The target was a fimbrial protein from Xanthomonadaceae, or possibly one domain of it: MFLTASVLIAMSGPADALQWFSGRVTSIEATYMPARIPFRLSEGNTACPIGKALNWANPSVDNNKAIYAALMTSLTTGKRINFVIEDNDVTCTGRFIYLED

The starting design was a 92-residue minibinder: DFDFYKFFSKFSKKELEKAFKFFLDFFDKNSKISKRDLDMIANFLAVVFVKDNELALKVFKDFREKLSKIDDPNAKLLLKLSKRYLGVAEKS

The site centred on the target helix running through K65, Y68, A69, M72 and T76, flanked by strand residue I28, the A30 to P34 loop and K79. From the binder's helix 3, L38 rested against target T76, D39 formed a salt bridge with K79, and F49 lay against K65 and Y68, with a backbone hydrogen bond to K65. From helix 5, L81, R84, Y85 and V88 together covered target M33, Y68, M72 and T76. Binder R84 also hydrogen-bonded to the target backbone at I28, as K91 did at A30 and T31.

All structures, and all judgements of whether binding rose, fell or held, were computed rather than measured.

Against this target, the R84M mutant was a worse predicted binder than the current lead, which was the starting design. The arginine had leaned on target M72 while bonding to the I28 backbone. Methionine could supply the nonpolar contact but not the charged, hydrogen-bonding tip. That may have been the cost, though the mutant could not be placed reliably on the target.

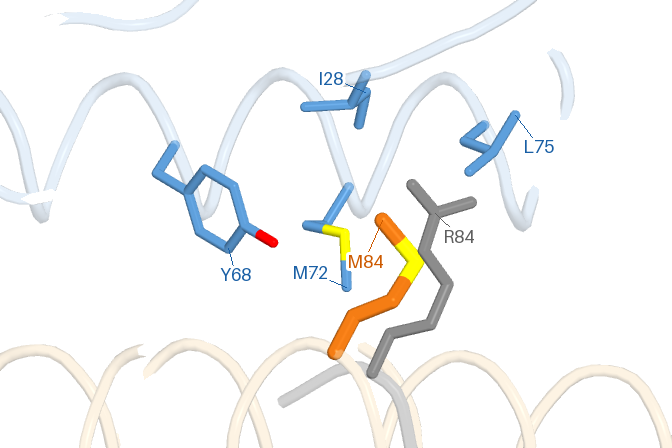
R84M beside target I28, Y68, M72 and L75, with the old side chain in gray, the new one in orange and target residues in blue. Throughout, dashed lines are the polar contacts of just the one model drawn; the description keeps to bonds found in a majority of the models.

Mutant V50I, modelled against the target, showed a loss in affinity. The helix 3 valine had only grazed target K65, A66 and A69. Isoleucine added a single carbon and left the binding mode uncertain, so that light contact may have concealed a shortage of room.

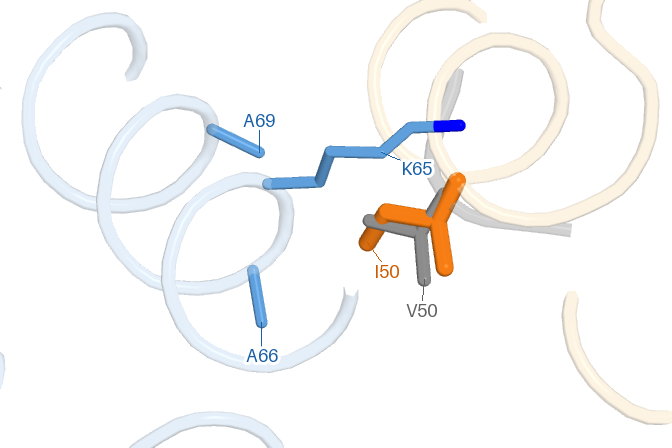
V50I with target K65, A66 and A69.

Introducing Y85L brought a decline in predicted binding. The tyrosine on helix 5 had lain against target Y68 and M72, and no dependable complex emerged with leucine. A broad aromatic ring plausibly covered this nonpolar patch better than a shorter, branched side chain, which also lacked the hydroxyl.

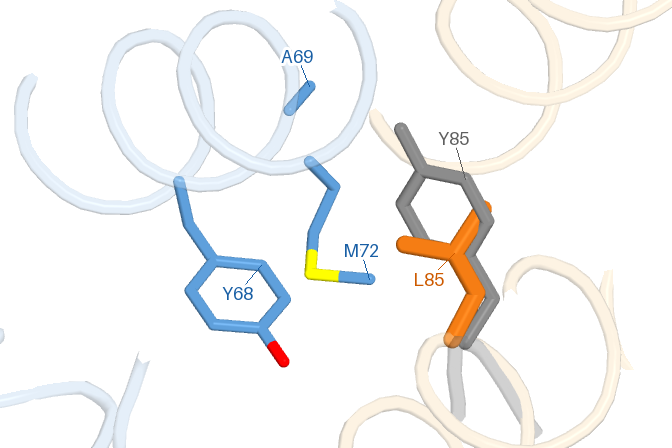
Y85L with target Y68, A69 and M72.

When introduced into the binder, A46T was predicted to impair binding severely. The alanine on helix 3 had made slight contact with target A69 and T73. The mutant's position was unresolved, but a likely reading is that the two helices passed too close here to admit a larger side chain.

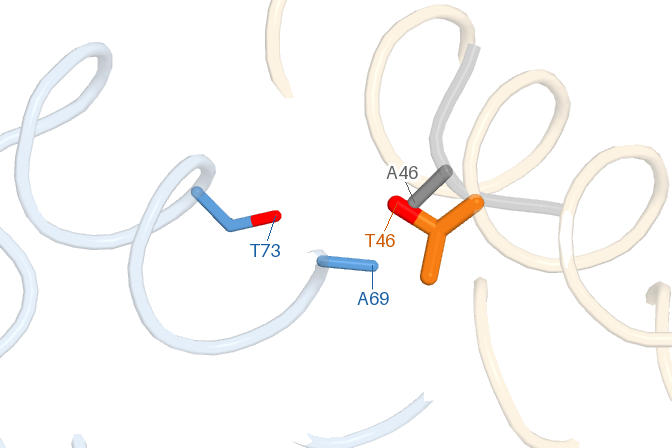
A46T opposite target A69 and T73.

What D71N produced was essentially unaltered binding in the model. Neither the aspartate nor its neutral amide counterpart kept up any contact with the target from this binder loop. Elsewhere, binder V50 settled against target A66 and Y85 against A69, without evident benefit. The swap was not kept.

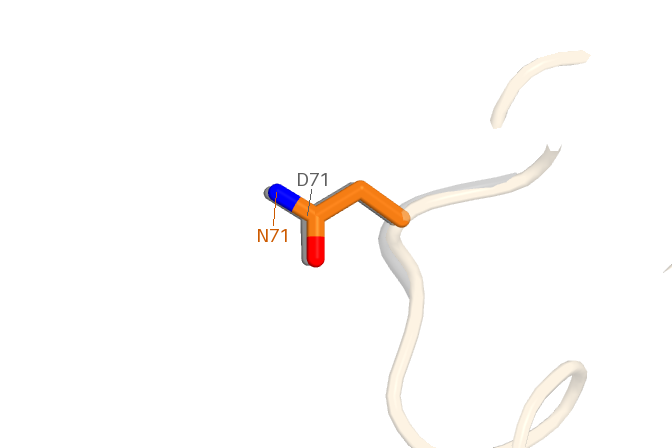
D71N, with no target residue near enough to be drawn.

The L38Y mutant was a far worse predicted binder than the current lead. Leucine on helix 3 had rested on target T76, whose methyl group offers a small nonpolar surface. The longer, rigid tyrosine may not have fitted there, although there was no trustworthy structure to confirm it.

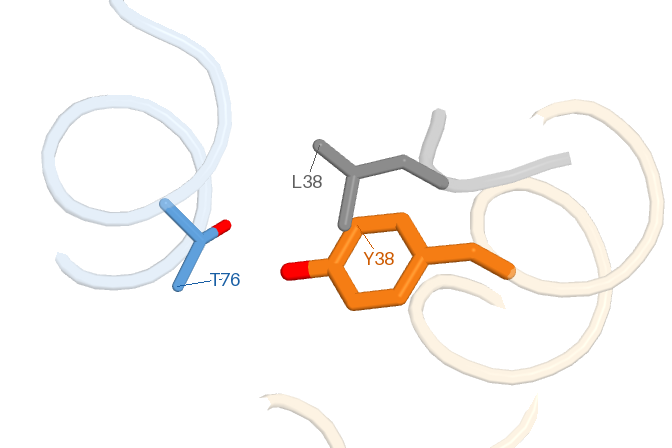
L38Y next to target T76.

Mutant S92L showed a large gain in computed affinity and became the current lead. Serine, the binder's last residue, had made no lasting contact, whereas leucine nestled against target P34 and K65. A proline ring and the hydrocarbon stem of a lysine both suit a nonpolar partner, so the swap probably anchored a loose chain end. Binder Y85 also gained contact with target A69 and K91 bonded to the M33 backbone, while F49 lost its backbone hydrogen bond to K65.

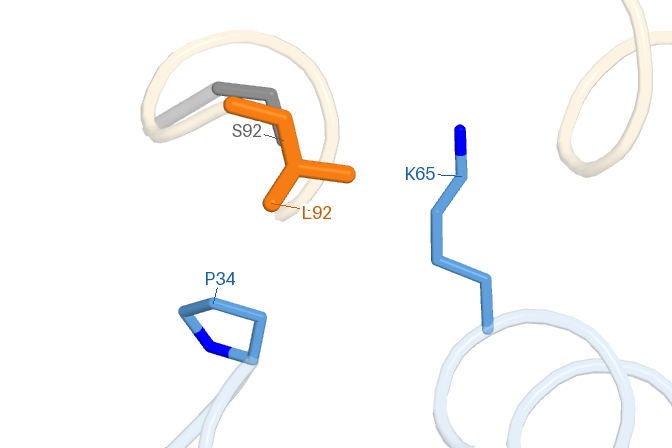
S92L with target P34 and K65.

Putting A46W into the new lead gave a steep decline in predicted binding. Where alanine had just brushed target A69 and T73, tryptophan left the binder without a credible placement. As with threonine, the simplest inference was a lack of space between the helices.

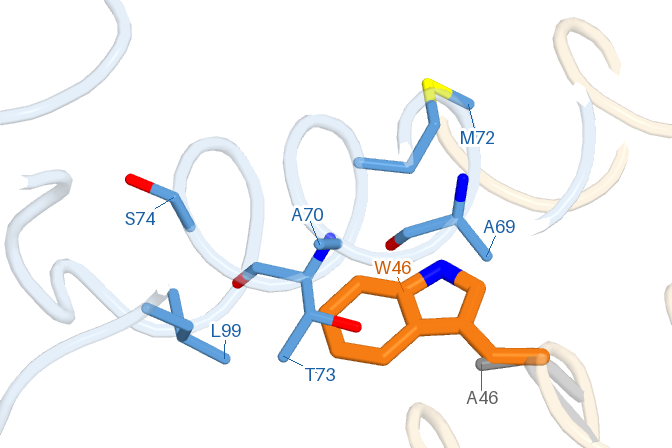
A46W laid onto the earlier design's pose, among target A69, A70, M72, T73, S74 and L99.

Once in the binder, D39Y greatly impaired modelled binding. The salt bridge from helix 3 to target K79 gave way to contact between the tyrosine and T77. Binder V50 gained a backbone hydrogen bond to target K65, and Y85 came away from A69. The new contacts apparently could not replace a negative charge facing the lysine.

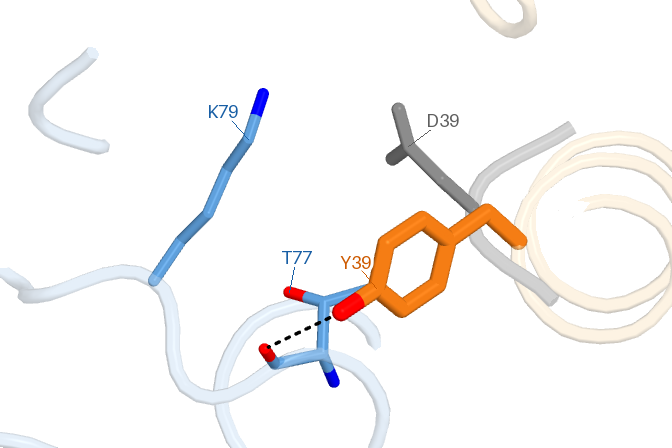
D39Y with target T77 and K79.

What R84M produced, this time alongside L92, was again weaker predicted binding. Here the complex could be read: methionine kept the contact with target M72 and added L75, but the hydrogen bond to the I28 backbone was gone. This suggested that arginine's polar end was worth more than the additional nonpolar contact.

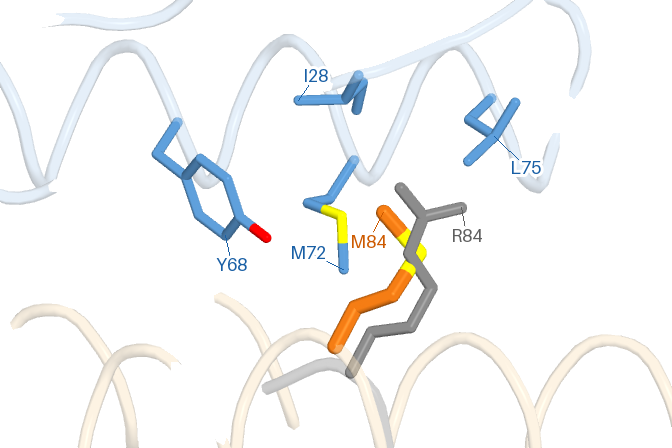
R84M near target I28, Y68, M72 and L75.

The L92Q mutant was predicted to bind far worse than the current lead. Leucine had covered target P34 and K65, but glutamine only skimmed K65, and the neighbouring binder residue K91 lost its hydrogen bonds to the target backbone at T31 and M33. Taken with the original serine, this implied that the terminus needed nonpolar character as well as reach, perhaps partly to hold K91 against the target loop.

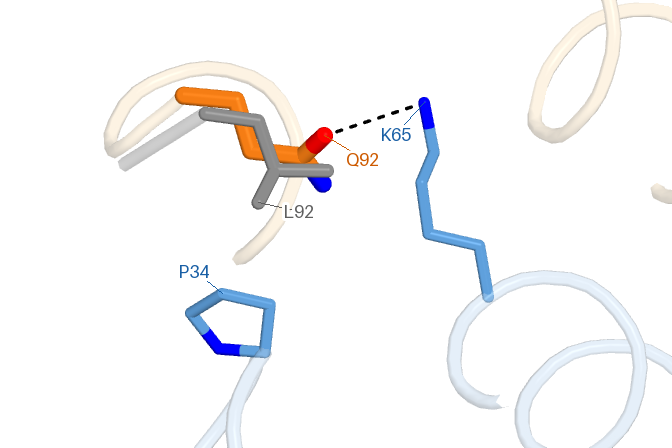
L92Q with target P34 and K65.

Mutant F49V registered a large loss in computed affinity. The phenylalanine had extended from helix 3 across target K65 and Y68, and with valine the docking became uncertain. Valine is also hydrophobic, so the loss probably reflected its shorter reach, its lack of a ring or its poorer fit to a helix.

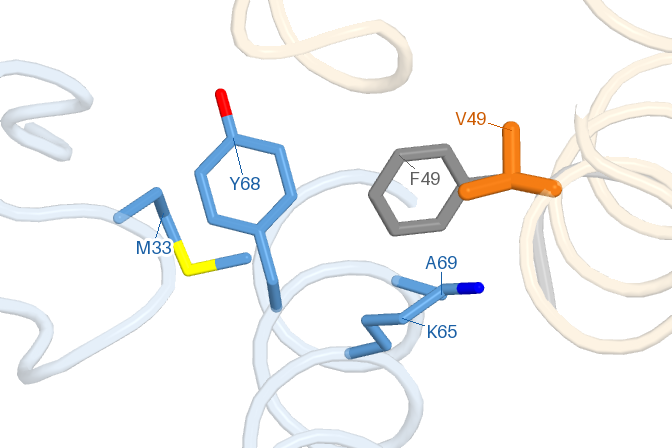
F49V laid onto the earlier design's pose, with target M33, K65, Y68 and A69.

Introducing K80N yielded an improvement in predicted binding, and the swap joined S92L in the current lead. Neither lysine nor asparagine engaged the target consistently from this position on helix 5, so the contacts did not explain the result.

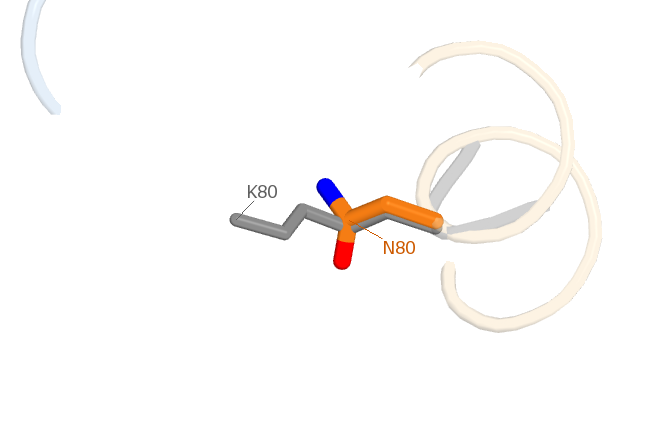
K80N, with no target residue within drawing range.

When added to that design, L81A improved modelled binding and was carried forward too. Leucine on helix 5 had pressed against target M72 and T76, which alanine scarcely reached. Binder A42, however, now met target T76, and R84 came to lie against L75 while giving up its hydrogen bond to I28. Removing bulk may have let the surrounding residues seat more closely. The I28 bond was evidently dispensable in this setting, so it may not have been the whole of arginine's advantage at 84.

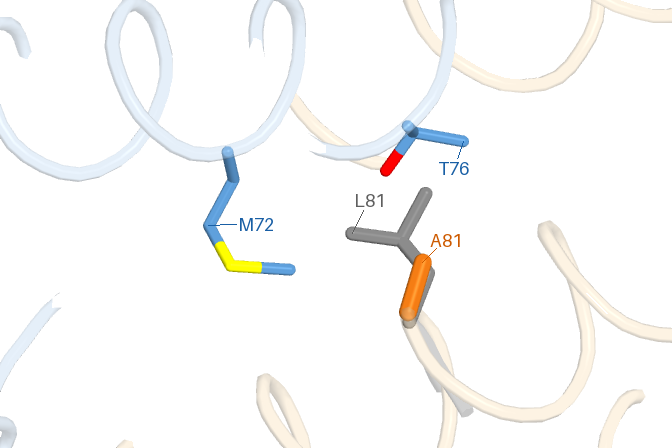
L81A with target M72 and T76.

What L78K produced was much weaker predicted binding. The helix 5 leucine had been only marginally in touch with target T76, yet the lysine mutant had no well-defined complex. So slight a contact hardly accounted for the loss. A charge in a sheltered spot may have disturbed the interface or the binder's own packing.

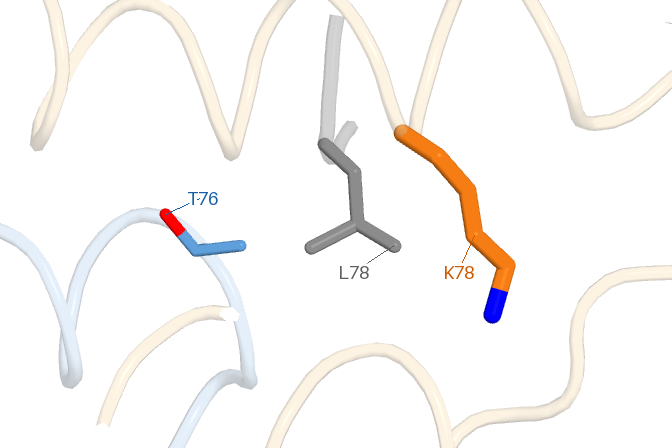
L78K laid onto the earlier design's pose, beside target T76.

The N43H mutant was about as good a predicted binder as the current lead and was not retained. Asparagine on helix 3 had lightly touched target T73 and K79, and the histidine ring made fuller contact with both. More contact at this fairly polar edge did not amount to a better design.

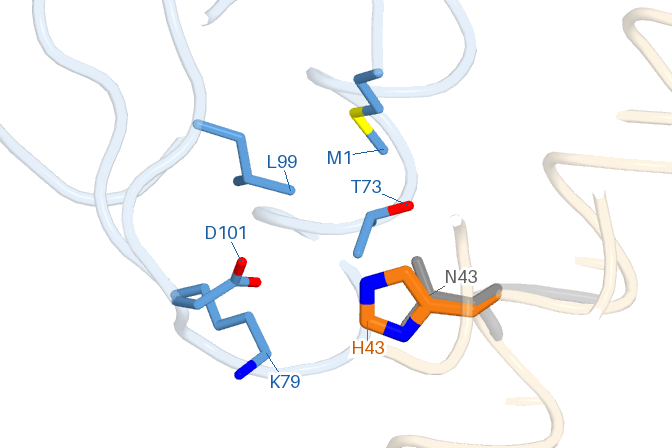
N43H among target M1, T73, K79, L99 and D101.

Mutant A46V came out with a large loss in computed affinity. Valine bore directly on target A69, where alanine had only brushed A69 and T73, and binder A42 lost its contact with T76. The branched side chain seemed to prop the helices apart, an interpretation that also fitted threonine and tryptophan.

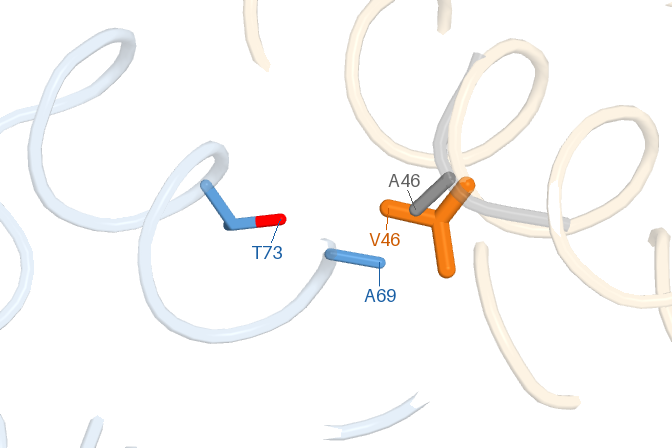
A46V opposite target A69 and T73.

Introducing L92F led to no appreciable shift in predicted binding, and leucine stayed. Phenylalanine lay against target P34 and K65 just as leucine had. The patch appeared to accept either an aliphatic or an aromatic partner, with no reward for the extra size.

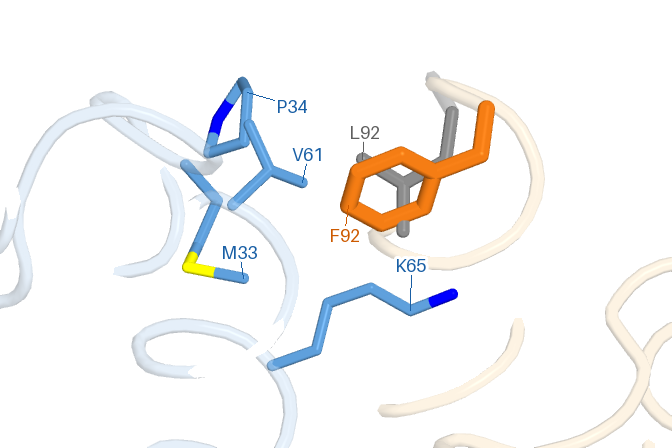
L92F with target M33, P34, V61 and K65.

The best design overall carried S92L, K80N and L81A, and ranked far above the start in predicted binding: DFDFYKFFSKFSKKELEKAFKFFLDFFDKNSKISKRDLDMIANFLAVVFVKDNELALKVFKDFREKLSKIDDPNAKLLLNASKRYLGVAEKL

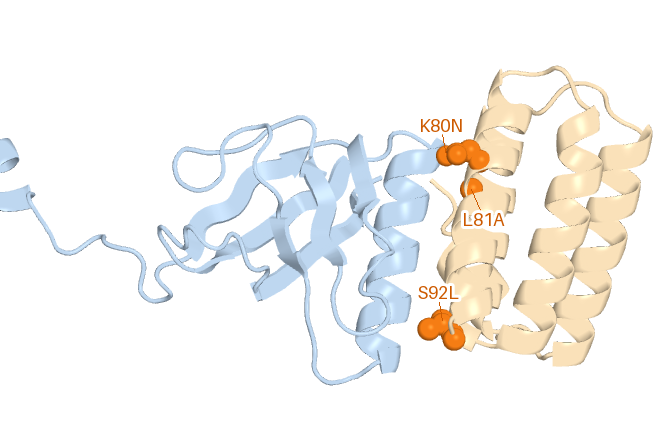
The whole final complex, with the target in pale blue, the binder in pale orange and the side chains changed by K80N, L81A and S92L as orange spheres.

In its confidently modelled interface, helix 3 set L38 against target T77, A42 against T76 and F49 against K65 and Y68, while D39 paired with K79. On helix 5, R84 lay along target M72 and L75, Y85 covered Y68, A69 and M72 and hydrogen-bonded to the A69 backbone, and V88 met M33 and Y68. Binder K91 bonded to the target backbone at A30 and T31, and L92 capped P34 and K65. A42, V88 and K91 were never swapped, so their roles rested on the structures alone.

The predictions favored a binder with a sizeable nonpolar residue, leucine or phenylalanine, at 92, aromatic rings at 49 and 85, and aspartate at 39 facing the target's K79. They preferred arginine to methionine at 84 and, for reasons the contacts left open, asparagine to lysine at 80. Close to the target helix they favored small side chains, with alanine at 81 and above all at 46, where every larger residue tried fared far worse. They weighed against extra bulk at 38 or 50, lysine in place of leucine at 78, and a polar side chain at 92.